# Side-chain swaps in a minibinder against a Frankiaceae DUF732 protein

A tryptophan, the only one in the target sequence, marked one side of the site studied here on a DUF732 domain-containing protein from Frankiaceae. A 70-residue minibinder was modelled against this largely helical surface. All structures and binding effects below were computed, and none was measured.

Target sequence: MPASPTADSGDAADTGDAADTSTYVSQFRRQFPDLAEGKTDAQILSDGEADCSDMAASWKMVTPSMGQRYSLGSSTADQAVLYNIALLDMFALCPAR

Starting binder sequence: MSISREELMRRLFVLADRILEENEKGKGLSKKTRARIEFMIREIEKYLEENNGDDPYIQFYLEVLRNHLA

Co-folded model of the target and the binder:
């Protein structure tokens, strides 16, 4: 029923139930335009949420898993990008642990 | 004695916000921000030593911060 007020799903929301996903996506597109190319907002969010799950599960597997997810390798430049994505994830998307 | 995990996370949140803001401006990290990163790395190292590195989230944050320094 459409009678519900704005849900907790990223509308300029009055609730803090979810992370501010519109801010996360906007920042991701600005900071990582090459990685954002061709991705929908939902794909960007899903990848970020998977990053958050990796961080909660096993820190040693986070960058290998993210590398696979974002098609980035082990070069210094690629790793710097992965760490910047992780920083954005932790700031704007992942819940506090 | 290290700071609590809760306080460490609060400081990390503030530092992350600053790093992201400076990255977006494109001028690289200011000397003040780099010093804050260095200080935070030492605080995280103390925390991990007292906890036998048994904190995967904080351990990954340490890697993230170290990567932001040259």
């Amino acid at each position: 029923m459409p009678a519900s007020p704005t849900a907790d799903s990223g509308d300029a929301a009055d609730t803090g139930d979810a992370a501010d996903t519109s801010t996360y996506v906007s920042q991701f597109r600005r900071q990582f335009p090459d990685l954002a190319e061709g991705k929908t907002d939902a794909q960007i969010l899903s990848d970020g949420e998977a990053d958050c799950s990796d961080m909660a599960a096993s820190w040693k597997m986070v960058t290998p898993s993210m590398g696979q997810r974002y098609s980035l390798g082990s070069s210094t430049a690629d790793q710097a990008v992965l760490y910047n994505i992780a920083l954005l994830d932790m700031f704007a998307l992942c819940p506090a642990r | 004695m290290s700071i609590s995990r809760e306080e460490l996370m609060r400081r990390l949140f503030v530092l992350a916000d600053r790093i992201l803001e400076e990255n977006e401006k494109g001028k690289g990290l200011s000397k003040k921000t780099r010093a804050r990163i260095e200080f935070m790395i030492r605080e995280i190292e103390k925390y991990l030593e007292e906890n036998n590195g048994d904190d995967p989230y904080i351990q990954f944050y340490l890697e993230v911060l170290r990567n932001h320094l040259a």

In the starting model, binder helix 1 lay against target L87, L88 and F91, with salt bridging from binder E24 to target R30. Helix 3 ran across target M55, W59, Y83 and M90. Each variant was built on the running best, initially the starting design, and compared with it. Swaps always refer to binder residues.

## A16→F + I19→L + N67→K

Our calculations indicated that A16→F + I19→L + N67→K strongly disfavored complex formation. In helix 1, A16 had rested on target L87 and F91, and I19 on L87; in helix 3, N67 had met target Y83. The variant could not be placed reliably. Phenylalanine may have crowded a space suited to alanine, but the swaps were not separated.

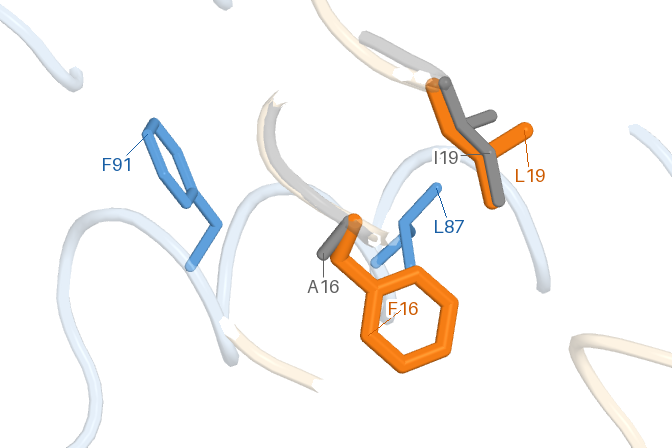
A16→F and I19→L overlaid on the earlier pose near target L87 and F91, with old side chains gray, new ones orange and target residues blue. These views use one predicted model apiece and draw its polar contacts as dashes; the text follows the consensus of the predictions, so the two can differ.

## Q59→F

Given Q59→F, the model expected diminished binding. Q59, in helix 3, had leaned on target W59. Although two aromatic rings can pack well together, no dependable pose emerged, so contacts could not explain the loss.

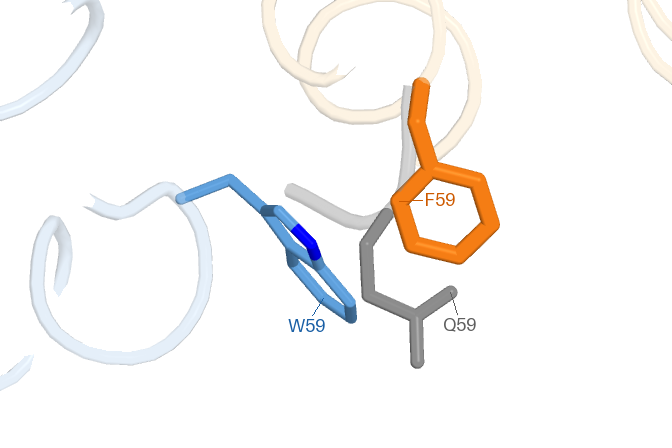
Q59→F beside target W59.

## F60→M

According to the structural model, F60→M greatly decreased binding. The helix 3 phenylalanine had sat among target M55, W59, V62, T63, Y83, A86 and M90, and the variant's placement was uncertain. Methionine is also hydrophobic, but its slender, flexible chain probably could not fill this pocket as the flat ring had.

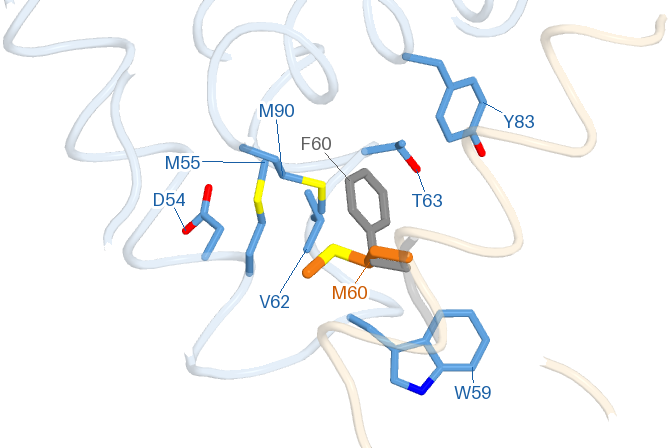
F60→M overlaid on the earlier pose, among target M55, W59, V62, Y83 and M90.

## L20→M + E24→L + P56→I

The model said that L20→M + E24→L + P56→I weakened the interface. L20 had contacted target L87, L88 and F91, E24 had paired with target R30, and P56 had touched target W59. No trustworthy pose was obtained. Leucine cannot form a salt bridge, which was one possible cost among these changes.

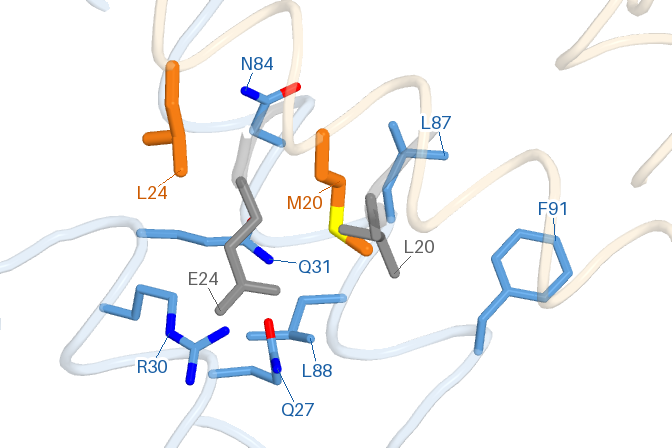
L20→M and E24→L near target R30, L87, L88 and F91.

## P56→N + N67→F + H68→Q

Seemingly, the P56→N + N67→F + H68→Q variant had a higher predicted affinity than the starting design, and it became the running best. All three positions lay in helix 3. Proline had touched only target W59, whereas N56 lay along target A56 through W59 and hydrogen-bonded to the backbone of A56, A57 and W59. F67 kept asparagine's contact with target Y83 and added Q79 and A80.

Q68 merely grazed target Y83 and L87, giving up histidine's hydrogen bond to N84. Binder L20 reached target N84, while A16 and L20 lost target F91 and F60 lost target M90. The gains at the two ends of the helix presumably outweighed these losses, although this variant alone could not apportion credit.

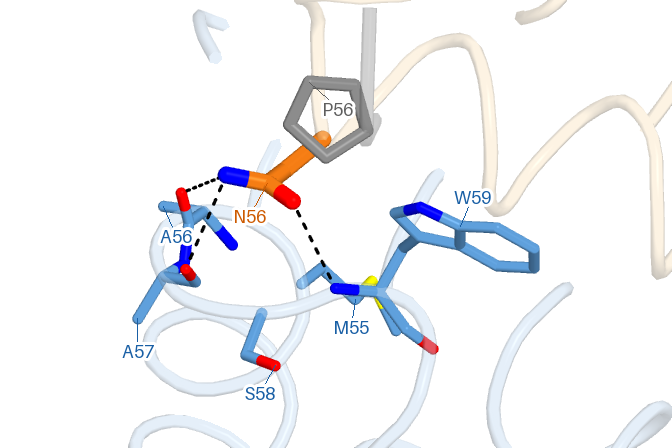
P56→N beside the target segment from M55 to W59.

## V64→H

In silico, the V64→H variant's affinity declined sharply relative to the running best. In the starting model, this helix 3 valine had nestled against target Y83 and L87. The variant lacked a reliable pose; a larger, polar imidazole probably fitted poorly in that hydrophobic spot.

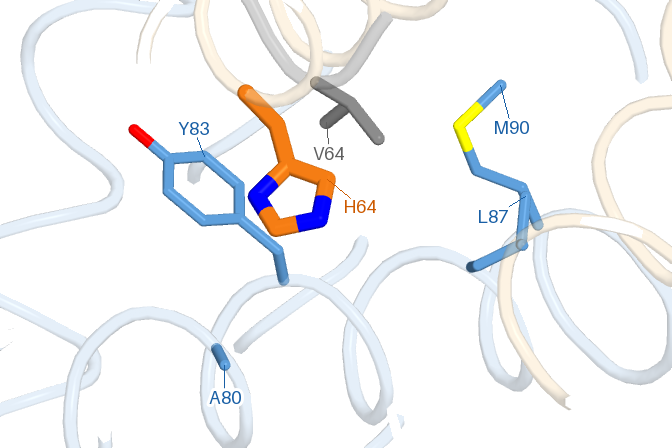
V64→H near target A80, Y83, L87 and M90.

## F67→M

Our calculations indicated that F67→M disfavored complex formation. Methionine retained target Y83 but no longer reached Q79 or A80. Binder Q68 gained a hydrogen bond to target N84 and E24 settled against target R30, while L20 left N84. The result suggested that the phenyl ring's broader coverage was useful in its own right.

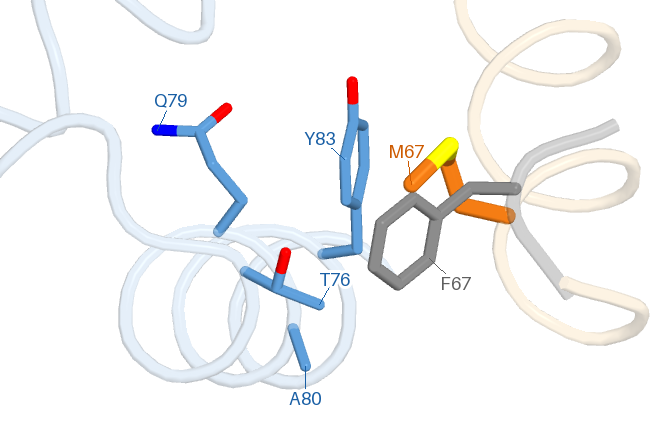
F67→M near target Q79, A80 and Y83.

## A16→N + F60→P + V64→L

Given A16→N + F60→P + V64→L, the model expected greatly diminished binding. A16 had touched target L87, F60 had filled the pocket between target M55 and Y83, and V64 had met Y83 and L87. No convincing arrangement was found. Proline both removed the ring and risked distorting helix 3, though either accompanying swap could also have contributed.

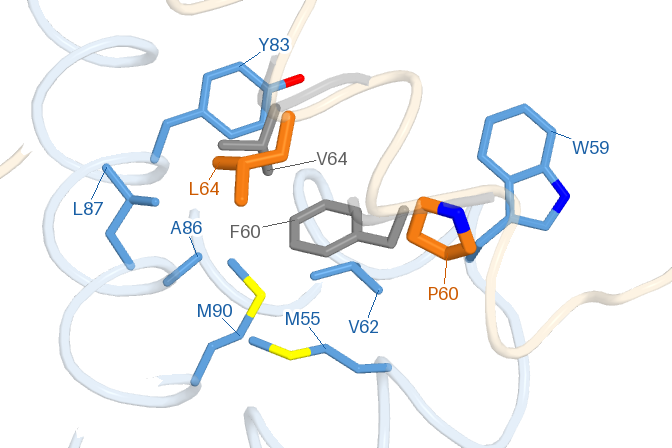
F60→P and V64→L overlaid on the earlier pose, near target M55, W59, Y83 and L87.

## N56→K + Q59→V + F60→M

According to the structural model, N56→K + Q59→V + F60→M markedly decreased binding. The binder shifted position. K56 touched target W59 without asparagine's backbone hydrogen bonds, and V59 lost glutamine's contact with that tryptophan. M60 kept target M55 and W59 but exchanged V62, T63, Y83 and A86 for K60, M61 and M90. This agreed with the earlier prediction for methionine alone and suggested that the ring helped to position the binder.

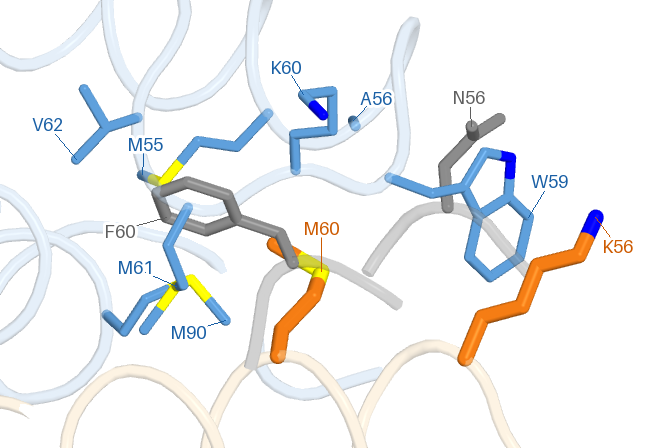
F60→M and N56→K near target M55, A56, W59, K60 and M61.

## N56→M

The model said that N56→M weakened the interface. Methionine kept only the contact with target W59, losing the hydrogen bonds and the fit along target A56, A57 and S58. This single swap supported the inference that a short amide suited the exposed target backbone better than a nonpolar chain.

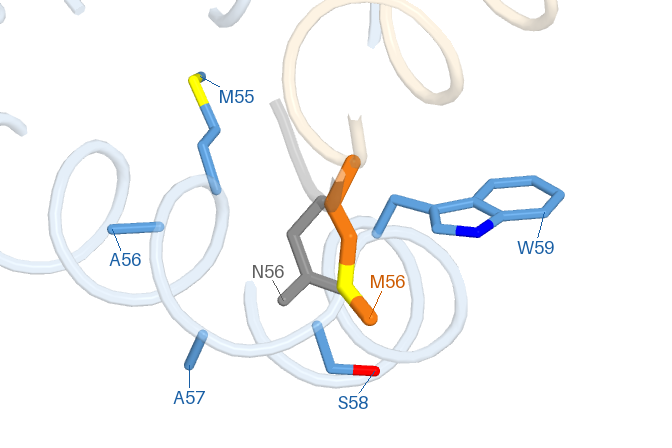
N56→M beside target A56, A57, S58 and W59.

## F60→W + Y61→K + F67→Y

Seemingly, the F60→W + Y61→K + F67→Y variant had a lower predicted affinity than the running best. W60 retained target M55, V62, Y83 and A86 but lost W59 and T63, so the larger ring apparently sat differently. K61 touched target M90, as tyrosine had. Y67 preserved phenylalanine's contacts and added a hydrogen bond to the backbone of target A80. Any benefit from that bond was outweighed in this combination.

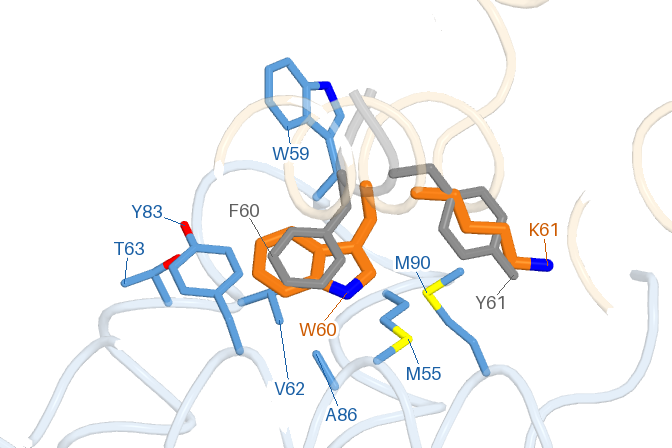
F60→W and Y61→K near target M55, W59, V62, Y83 and M90.

## Y57→R

In silico, the Y57→R variant's affinity improved greatly over the running best, which it replaced. Near the start of helix 3, tyrosine had lain against target M55 and R97. Arginine kept M55, formed a main-chain hydrogen bond with it and also bonded to the backbone of target C52. Binder A16 gained target M90, and L20 regained target F91. A long side chain ending in hydrogen-bond donors probably suited the backbone near C52, and may have helped both helices to settle.

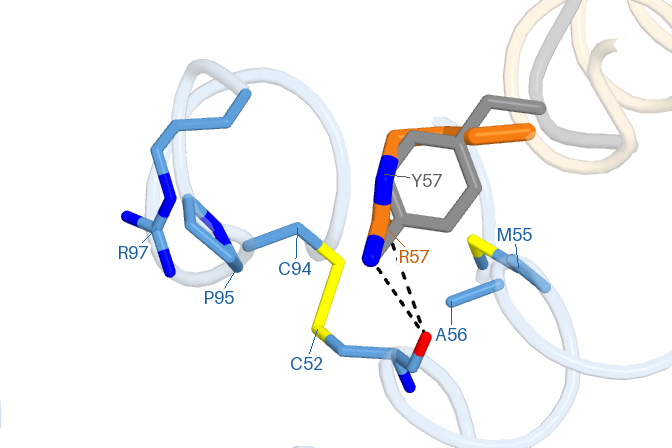
Y57→R among target C52, M55, P95 and R97.

## L12→A + L20→M + F60→K

Our calculations indicated that L12→A + L20→M + F60→K strongly disfavored complex formation. The binder moved on the target. In helix 1, A12 met target F91 where leucine had only brushed M90, and M20 kept target L87 and L88 but lost Q31, N84 and F91. Binder K60 left much of the phenylalanine pocket, bonding to the backbone of target M55 and S58 and lying against target W59, K60 and M61. The cost of burying a charge plausibly drove it outward, though the swap was not tested alone.

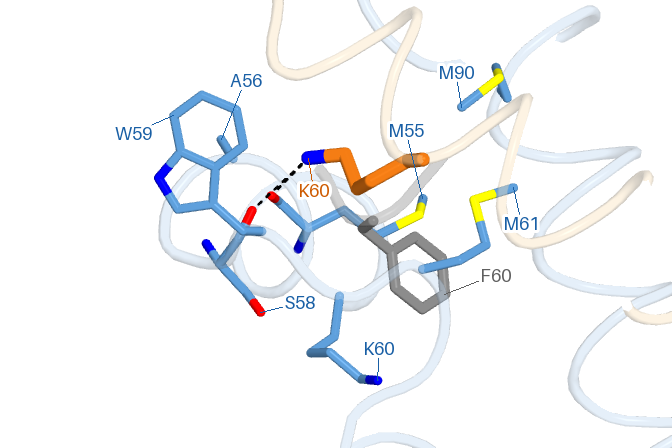
F60→K near target M55, S58, W59, K60 and M61.

## E63→G + F67→L

Given E63→G + F67→L, the model expected much poorer binding. E63 had rested on target W59, whereas glycine made no stable contact. L67, like methionine before it, held target Y83 but lost Q79 and A80. Glycine's low helix propensity may have compounded the reduced packing along helix 3.

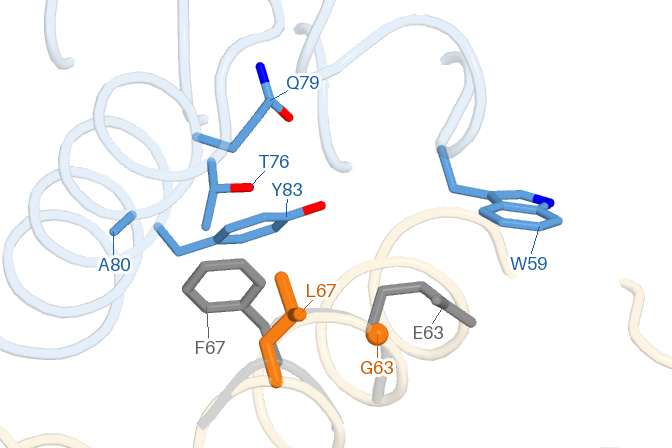
F67→L and E63→G near target W59, Q79, A80 and Y83.

## N23→S + F67→W

According to the structural model, N23→S + F67→W decreased binding. In helix 1, N23 had hydrogen-bonded to target N84, which the shorter serine did not reach. W67 kept target A80 and Y83 but lost Q79, despite its greater size. Binder E24 gained a hydrogen bond to target Q31, apparently too little to compensate.

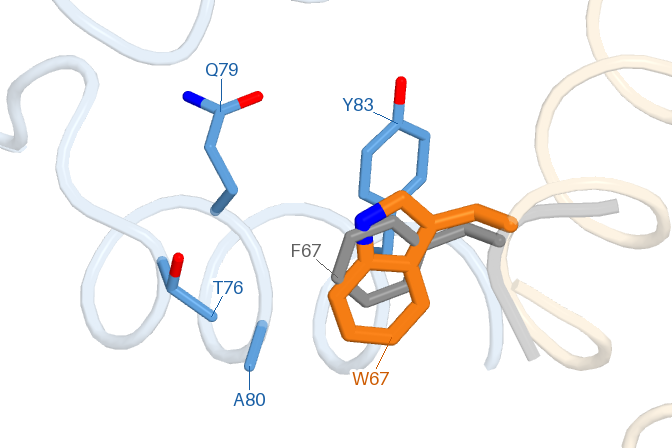
F67→W near target Q79, A80 and Y83.

## R57→I

The model said that R57→I weakened the interface. Isoleucine touched target M55, A56 and R97 but formed neither of arginine's hydrogen bonds. Binder Y61 gained a bond to the backbone of target A86, while L20 lost target F91 and F60 lost target T63. As with tyrosine, packing alone seemed less useful here than engaging the backbone of target C52 and M55.

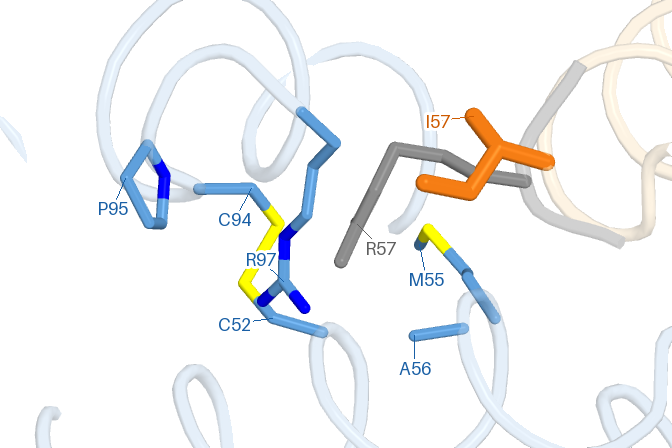
R57→I near target C52, M55, A56 and R97.

## R57→K + Q59→R + E63→R

Seemingly, the R57→K + Q59→R + E63→R variant's predicted affinity was lower than that of the running best. K57 kept the main-chain bond to target M55 but bonded to the backbone of P95 and R97 instead of C52. R59 and R63 both retained target W59, and R63 added Y83. These contacts did not clearly explain the decline. Lysine may have been an imperfect substitute, or the positive charges clustered on helix 3 may have been costly.

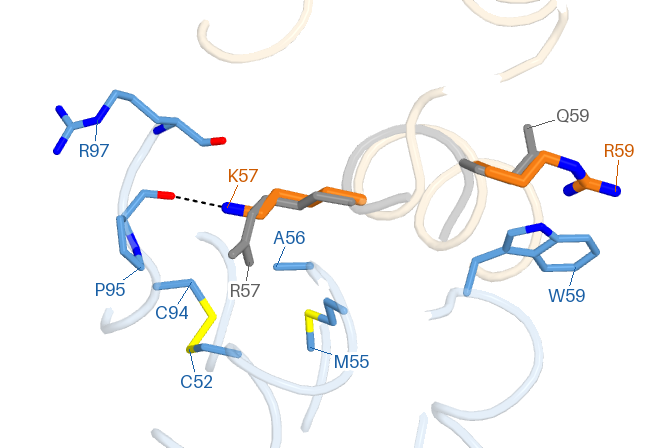
R57→K and Q59→R near target C52, M55, W59, P95 and R97.

## F13→R + D17→G

In silico, the F13→R + D17→G variant's affinity improved over the running best, and both swaps were kept. These helix 1 positions had each contacted target F91. R13 preserved that contact and reached target G16, hydrogen-bonding to its backbone, whereas G17 only grazed F91. Binder L20 lost target F91 and Y61 lost target M55. The new bond may have helped, as might removing a carboxylate from beside a hydrophobic ring, but the two effects were not separated.

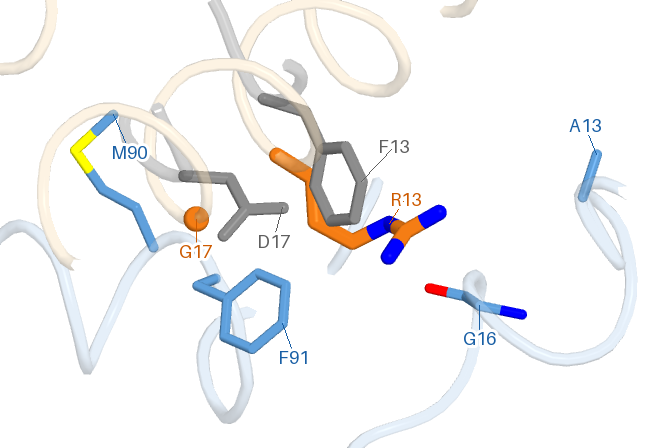
F13→R and D17→G near target G16, M90 and F91.

## The final design and the target's preferences

The best design overall carried F13→R + D17→G + P56→N + Y57→R + N67→F + H68→Q. It was predicted to bind far better than the starting design, with a confidently modelled interface.

Final binder sequence: MSISREELMRRLRVLAGRILEENEKGKGLSKKTRARIEFMIREIEKYLEENNGDDNRIQFYLEVLRFQLA

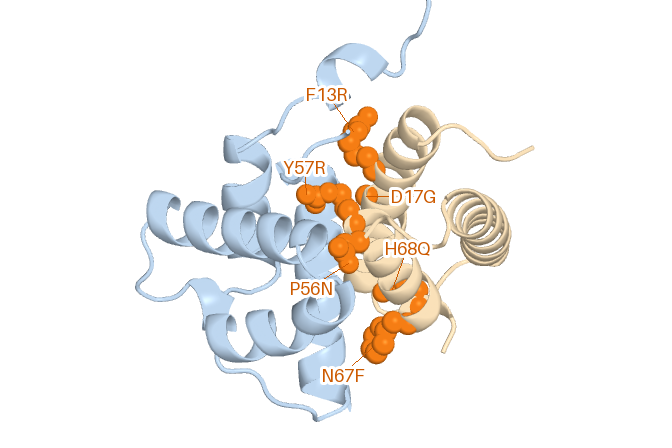
The final complex, with the target pale blue, the binder pale orange and side chains that differ from the start shown as orange spheres.

The predictions favored a hydrophobic center bordered by hydrogen bonds to the target backbone. On binder helix 3, they favored phenylalanine at 60 in the pocket between target M55 and Y83, valine at 64 against Y83 and L87, and phenylalanine at 67 across Q79, A80 and Y83. At the start of that helix, they favored a short amide at 56 for the backbone of target A56, A57 and W59, and arginine at 57 for that of C52 and M55. Glutamine at 59 was preferred to phenylalanine.

On helix 1, the favored design kept nonpolar A16, I19 and L20 around target L87, with N23 bonding to target N84 and E24 pairing with target R30. Arginine at 13, accompanied by glycine at 17, reached the target backbone at G16. Support for these helix 1 choices came only from combined swaps.

The predictions argued against replacing the phenyl rings at 60 and 67, placing histidine at 64, or putting nonpolar side chains at 56 and 57, where bonds to the target backbone appeared to matter more than hydrophobic bulk.